# Minibinder design against a Fusobacterium ribosomal-protein-alanine acetyltransferase

Target sequence: MNFRKARKEDIENILKIISHAKEYIKKNNSTQWNENYPNKETIINDIEKNIGYVLIVENLIRGYMVVDFSDDEIYKNIKGKWKTSDSYASIHRCAIHKELRGQGYGTELFKFAEKLALSKNVRSVRVDTAPENETMKHLFNKNGYEYCGTVFITGEKVAYEKLLTSNLEYK

Starting minibinder: QVYDLLRRLAKDEESYELLKGMIEAAQRGEYKEALRIAKTPEFKEALRDFKENAKSSYSGERLYGALTSLVSKVAREAAKQ

Structure prediction before any mutation:
Amino acid sequence: MNFRKARKEDIENILKIISHAKEYIKKNNSTQWNENYPNKETIINDIEKNIGYVLIVENLIRGYMVVDFSDDEIYKNIKGKWKTSDSYASIHRCAIHKELRGQGYGTELFKFAEKLALSKNVRSVRVDTAPENETMKHLFNKNGYEYCGTVFITGEKVAYEKLLTSNLEYK
Amino acid sequence: QVYDLLRRLAKDEESYELLKGMIEAAQRGEYKEALRIAKTPEFKEALRDFKENAKSSYSGERLYGALTSLVSKVAREAAKQ
């Protein structure tokens, strides 16, 4: 199992994983994910910005995520308080192949993103999800993310943050 | 604010007001009014132009996705009324 930057030849496989995730999410909440987002152009943009990553398991693409180090204007307007005002990474557009769900690969996505952030001397990671997404909220809590408040994107999202240490490998 | 980002990425002020108007109607639960706005050619053009501008930033792409999700929700909710 390993992670690497997404490449243009990965796009078809990434879109299949996202398409199946959309079907799963559709029955559970009023998420911003639909037939128009994320789409092929979204993934192309992620790749061109070098912020998209794939999870490889047994030489197959089995997951996708964005790790983005740019400021997020939506996060500036949190109702609540972030734990720090320092630089941060954000994790977005996470999807795991349906056959791998419930097997700890969600935790592996967070571990990778945190390691990547530390490699860039960034010691904070921020995430958000729909208030009704109990699966993601449990995953955030399990991985040491703490609730910081709400952010607004045509509807409210719950926002979480984790502060990282430089000795990640020894914990 | 989210409306600051919406205004910055909309093609012009008229487009911004159409996008904002649909969002606000939906948030008030006025789904038939929100749907009426969303069905106009002017709104559809505003959303298309917004999509092109939103490609330049992650927050813009998130807002575009949320807008399209809201249009889908509005259509579903309006059908119930």

All structures and binding outcomes here are computer predictions, not measurements.

## Around the target's Asp72 and Glu41

The first mutant combined I23G and R62K. Binder Ile23 had touched target Thr154, and Arg62 had formed salt bridges with target Asp72 and Asp128. The pair was predicted to roughly spare affinity, and the starting design remained the reference. The mutant could not be placed reliably, leaving its contacts unknown.

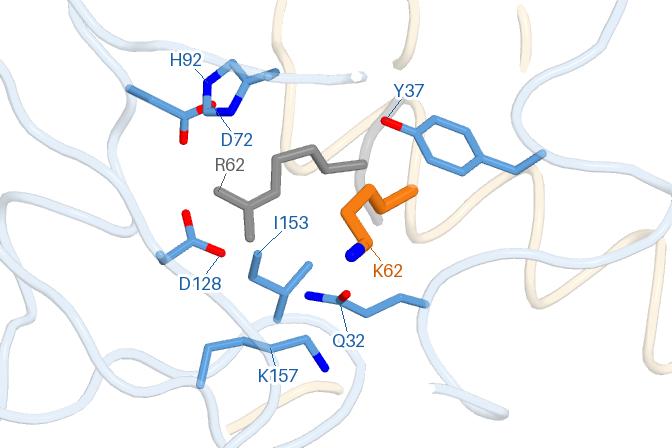
R62K near target Asp72 and Asp128, with the old side chain gray, the new one orange and target residues blue. These views use one predicted model apiece and draw its polar contacts as dashes; the text follows the consensus of the predictions, so the two can differ.

K51Y and Y58K replaced a lysine paired with target Glu41 and a tyrosine lying against target Asp72, His92 and Arg93. Together they greatly increased predicted affinity, and this mutant became the reference. Tyr51 lay against Glu41 and hydrogen-bonded to it, while Lys58 reached target Asp68 and Asp72 and bonded to Ser90 and the Ser70 backbone. A positive charge plausibly suited that acidic patch.

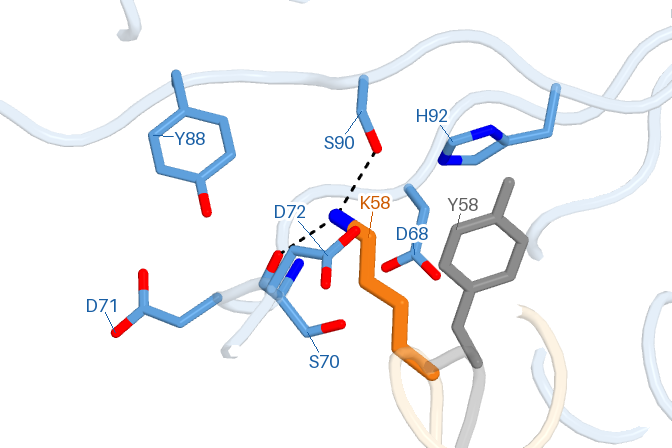
Y58K among target Asp68, Ser70, Asp72 and Ser90.

Q1T and L63N altered a glutamine that grazed target Asn77 and a leucine resting on target Ile153. Next to the reference, this variant was modelled to bind far worse. Thr1 stayed peripheral, and Asn63 scarcely reached Ile153. Lost hydrophobic contact was a likely cause, though the changes were not separated.

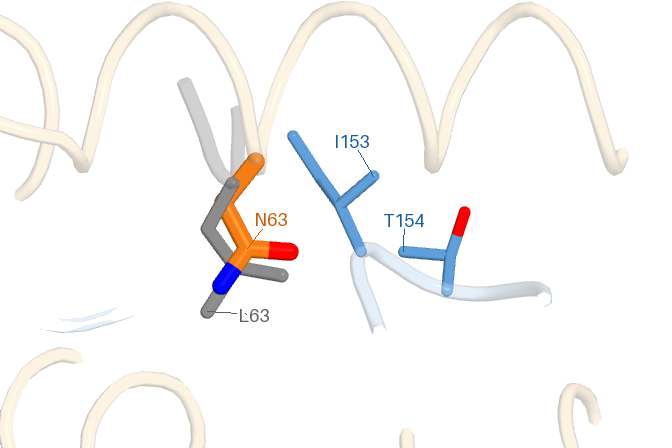
L63N beside target Ile153 and Thr154.

Y51R and K58Q removed the tyrosine at target Glu41 and the lysine bonded to target Ser70 and Ser90. Here the changes lowered predicted binding. Arg51 paired with Glu41 and Gln58 bonded to target Asp68 and Arg93, but binder Glu61 lost its salt bridge to Arg93. The new bonds apparently did not repay those lost.

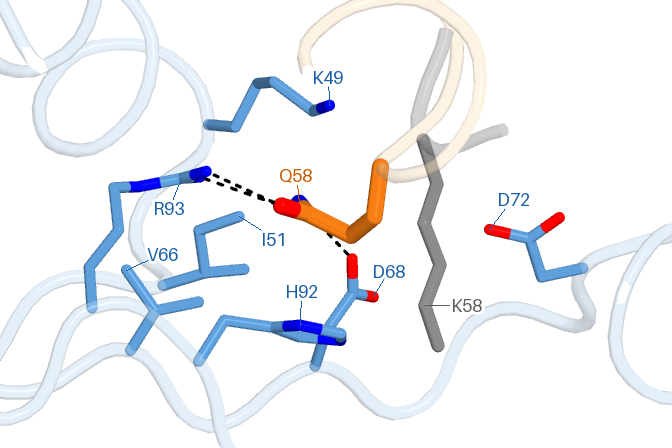
K58Q near target Asp68, His92 and Arg93.

K55I and S59Q replaced a lysine paired with target Glu41 and a serine bonded to target Asp72 and the Glu73 backbone. Predicted binding worsened sharply. Ile55 and Gln59 still touched Glu41 and Glu73, respectively, but the original polar links were gone, as was binder Arg8's bridge to Glu73. Mere contact seemed a poor substitute on this acidic surface.

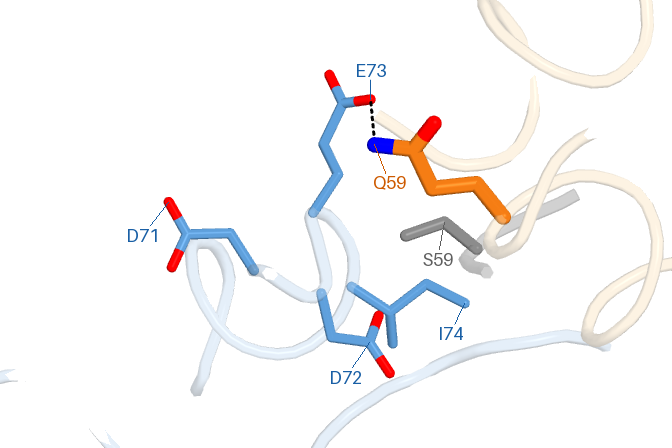
S59Q beside target Asp72 and Glu73.

## The edges, near target Asn77, Glu73 and Thr154

Q1L changed the binder's first residue, which only brushed target Asn77. The result was a looser predicted binder than the reference. Leu1 was equally marginal, and the contacts did not explain the decline.

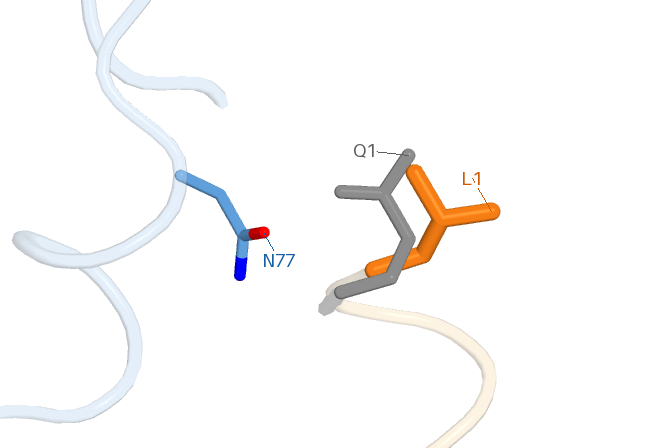
Q1L near target Asn77.

L5E and L67M altered leucines that skimmed target Glu73 and rested on target Thr154, respectively. The mutations compromised predicted affinity. Met67 hardly reached Thr154, and binder Arg8 and Ser59 lost their links to Glu73. Repulsion between Glu5 and Glu73 may have contributed.

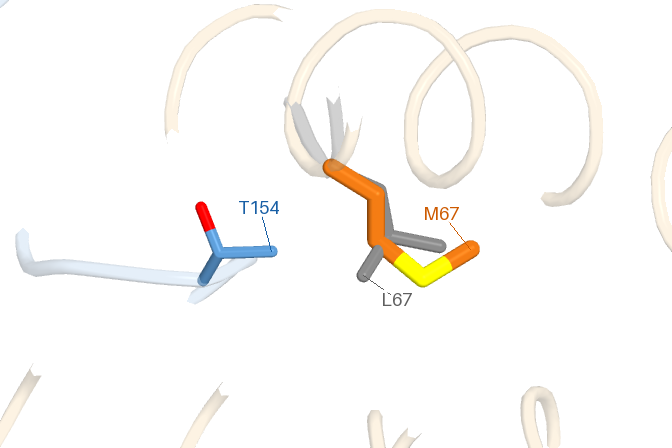
L67M beside target Thr154.

## Binder helix 5, from target Arg93 to Thr31

E61D shortened a glutamate that paired with target Arg93 but sat near the like-charged target Asp46. The change increased predicted affinity and entered the reference. Asp61 kept the salt bridge, no longer crowded Asp46, and settled against target Tyr37 with a hydrogen bond. The shorter side chain apparently placed the same charge better.

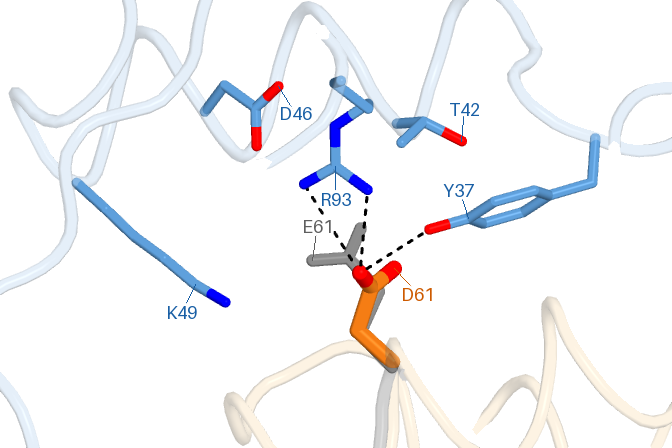
E61D among target Tyr37, Asp46 and Arg93.

S69G and L70I replaced a serine hydrogen-bonded to target Thr31 and a leucine touching target Thr154. Compared with the reference, the variant was expected to bind much worse. Ile70 still met Thr154, but Gly69 made no bonds to Thr31. Their loss, and glycine's tendency to loosen helices, offered likely explanations.

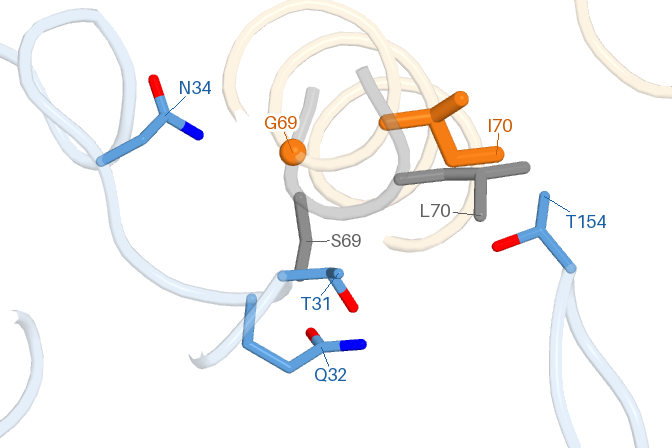
S69G and L70I with target Thr31, Gln32 and Thr154.

R62Y and R76Q removed arginines that had bridged to target Asp72 and Asp128 and bonded to the target's Asn29 backbone, respectively. Here predicted binding fell. Gln76 kept the backbone bond, whereas Tyr62 hydrogen-bonded to Asp128 and touched target Ile153 but could form no salt bridges. The missing charge at 62 was the likelier cause.

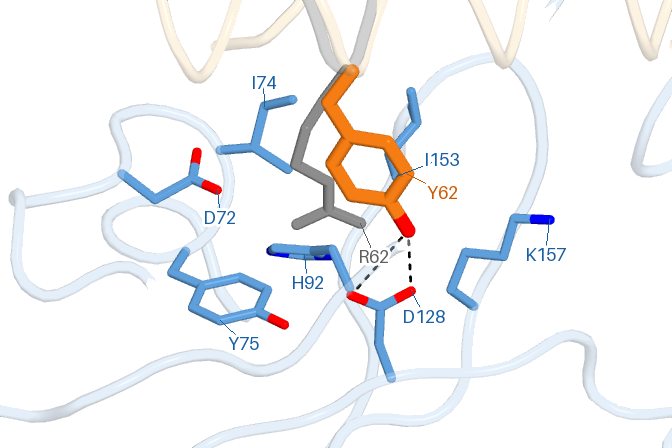
R62Y near target Asp72, Asp128 and Ile153.

L70M alone changed the leucine against target Thr154. Predicted binding held about level, and the reference stayed. Met70 kept the contact, suggesting that either nonpolar side chain could serve.

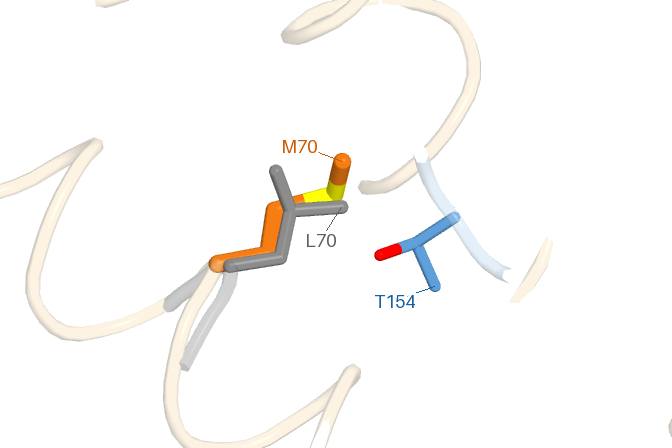
L70M beside target Thr154.

D61F and S72H replaced the aspartate linked to target Tyr37 and Arg93 and a serine touching target Thr31. The mutant was computed to bind more loosely than the reference. His72 gained a hydrogen bond to target Glu35, but Phe61 only leaned on target Thr42. Losing the links to Tyr37 and Arg93 probably outweighed the gain.

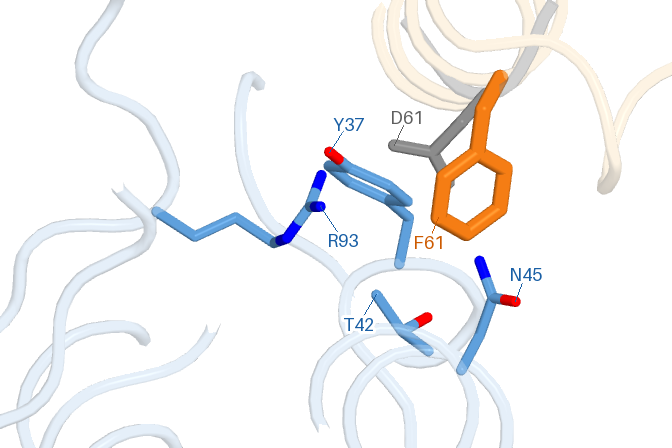
D61F near target Tyr37, Thr42 and Arg93.

## The target's Asp68 patch and Phe152 to Thr154 segment

K58Y restored the original tyrosine in place of the lysine lying along target Asp68, Ser70 and Asp72. The mutation reduced predicted affinity. Tyr58 bonded to target Ser90 and His92 but lacked the charge and the Ser70 backbone bond. This single reversal suggested that Lys58 had supplied at least part of the earlier gain.

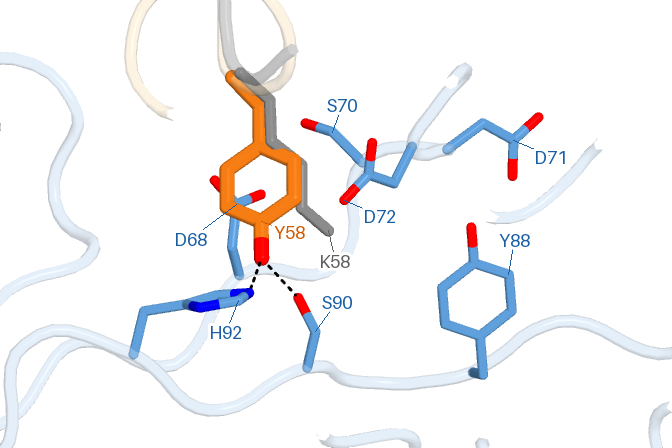
K58Y among target Asp68, Ser70, Ser90 and His92.

Q27N and L63M altered residues resting on target Phe152 and Ile153, respectively. The pair increased predicted affinity, and both changes joined the reference. Asn27 hydrogen-bonded to the target's Thr154 backbone, Met63 preserved the Ile153 contact, and binder Tyr3 now met Phe152. Adding a polar bond while keeping nonpolar cover may have helped, but neither change was tested alone.

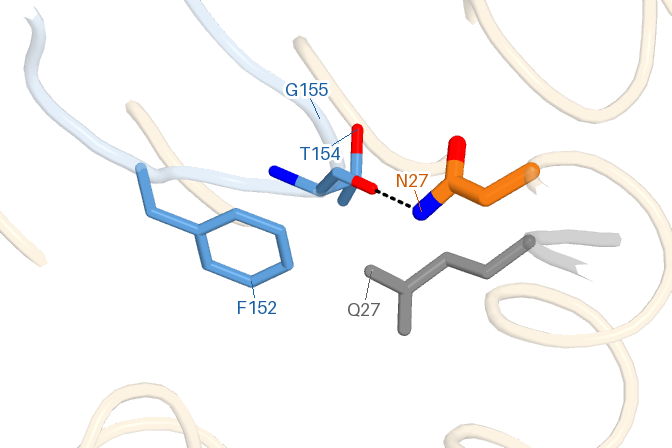
Q27N near target Phe152, Thr154 and Gly155.

## Along the target's Gln32 to Tyr37 stretch

T68V changed a threonine that hydrogen-bonded to target Asn34 and touched Asn36 and Tyr37. Relative to the reference, the variant was predicted to bind worse. The similarly shaped Val68 still touched Asn36 and Tyr37 but lost the bond, and binder Ser69 lost bonds to target Thr31. The hydroxyl therefore seemed to matter.

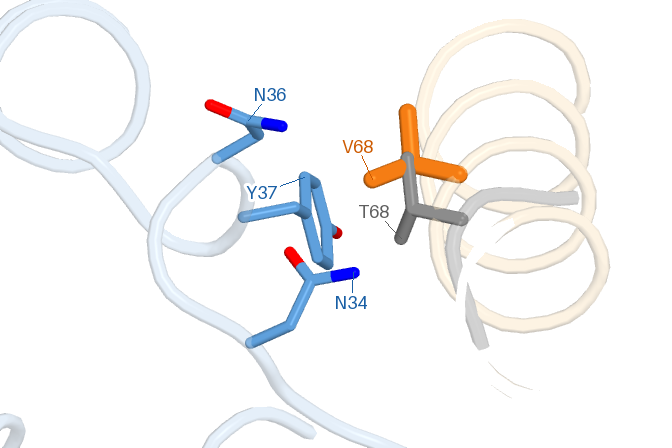
T68V beside target Asn34, Asn36 and Tyr37.

K58Y and T68I replaced the lysine, now salt-bridged to target Asp68, and the threonine bonded to target Asn34. Here modelled binding dropped steeply. Tyr58 bonded to target Ser90 and His92 without the salt bridge, and Ile68 retained only target Tyr37. Given the single mutants at these positions, both losses probably counted.

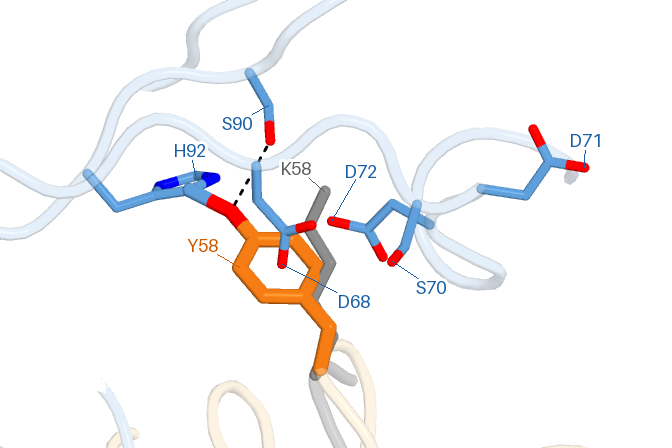
K58Y near target Asp68, Asp72 and His92.

L5Q and G65L altered a leucine against target Glu73 and a glycine just within reach of target Gln32 and Tyr37. Predicted binding worsened greatly. Gln5 made little contact, while Leu65 pressed against target Trp33 and Tyr37. Binder Lys58, Ser59 and Asp61 each lost a polar link, so the added bulk may have displaced helix 5.

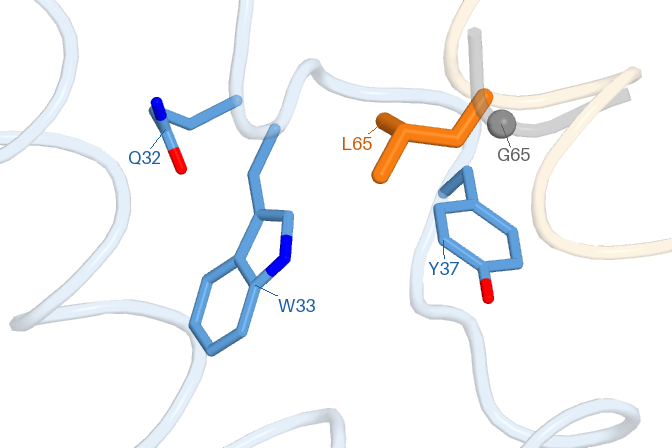
G65L among target Gln32, Trp33 and Tyr37.

## The interface as a whole

The best design carried Q27N, K51Y, Y58K, E61D and L63M. It was predicted to bind far better than the start, with a confidently modelled interface.

Final sequence: QVYDLLRRLAKDEESYELLKGMIEAANRGEYKEALRIAKTPEFKEALRDFYENAKSSKSGDRMYGALTSLVSKVAREAAKQ

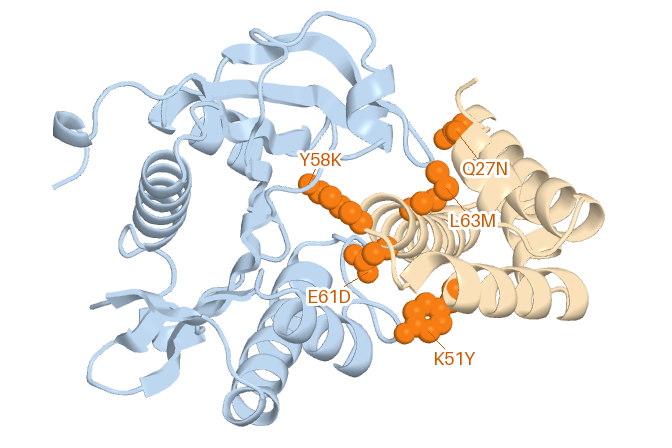
The final complex, with the target pale blue, the binder pale orange and side chains that differ from the start as orange spheres.

The predictions favored a binder whose helix 5 matched the target's charges and hydrogen-bonding groups. The clearest preferences, from single changes, were lysine at binder position 58 for the Asp68 patch, aspartate at 61 for Arg93 and Tyr37, and threonine at 68 for Asn34.

Paired changes gave less direct support for binder Arg62 facing target Asp72 and Asp128, Tyr51 and Lys55 facing Glu41, and small hydroxyl side chains at 59 and 69. Along the target's Phe152 to Thr154 segment, the predictions favored nonpolar binder residues at 63, 67 and 70, with Asn27 bonding to the backbone.

Changes to avoid were those that traded salt bridges or hydrogen bonds for nonpolar bulk, and probably also a polar residue at binder position 5 or 63, or a large one in place of Gly65.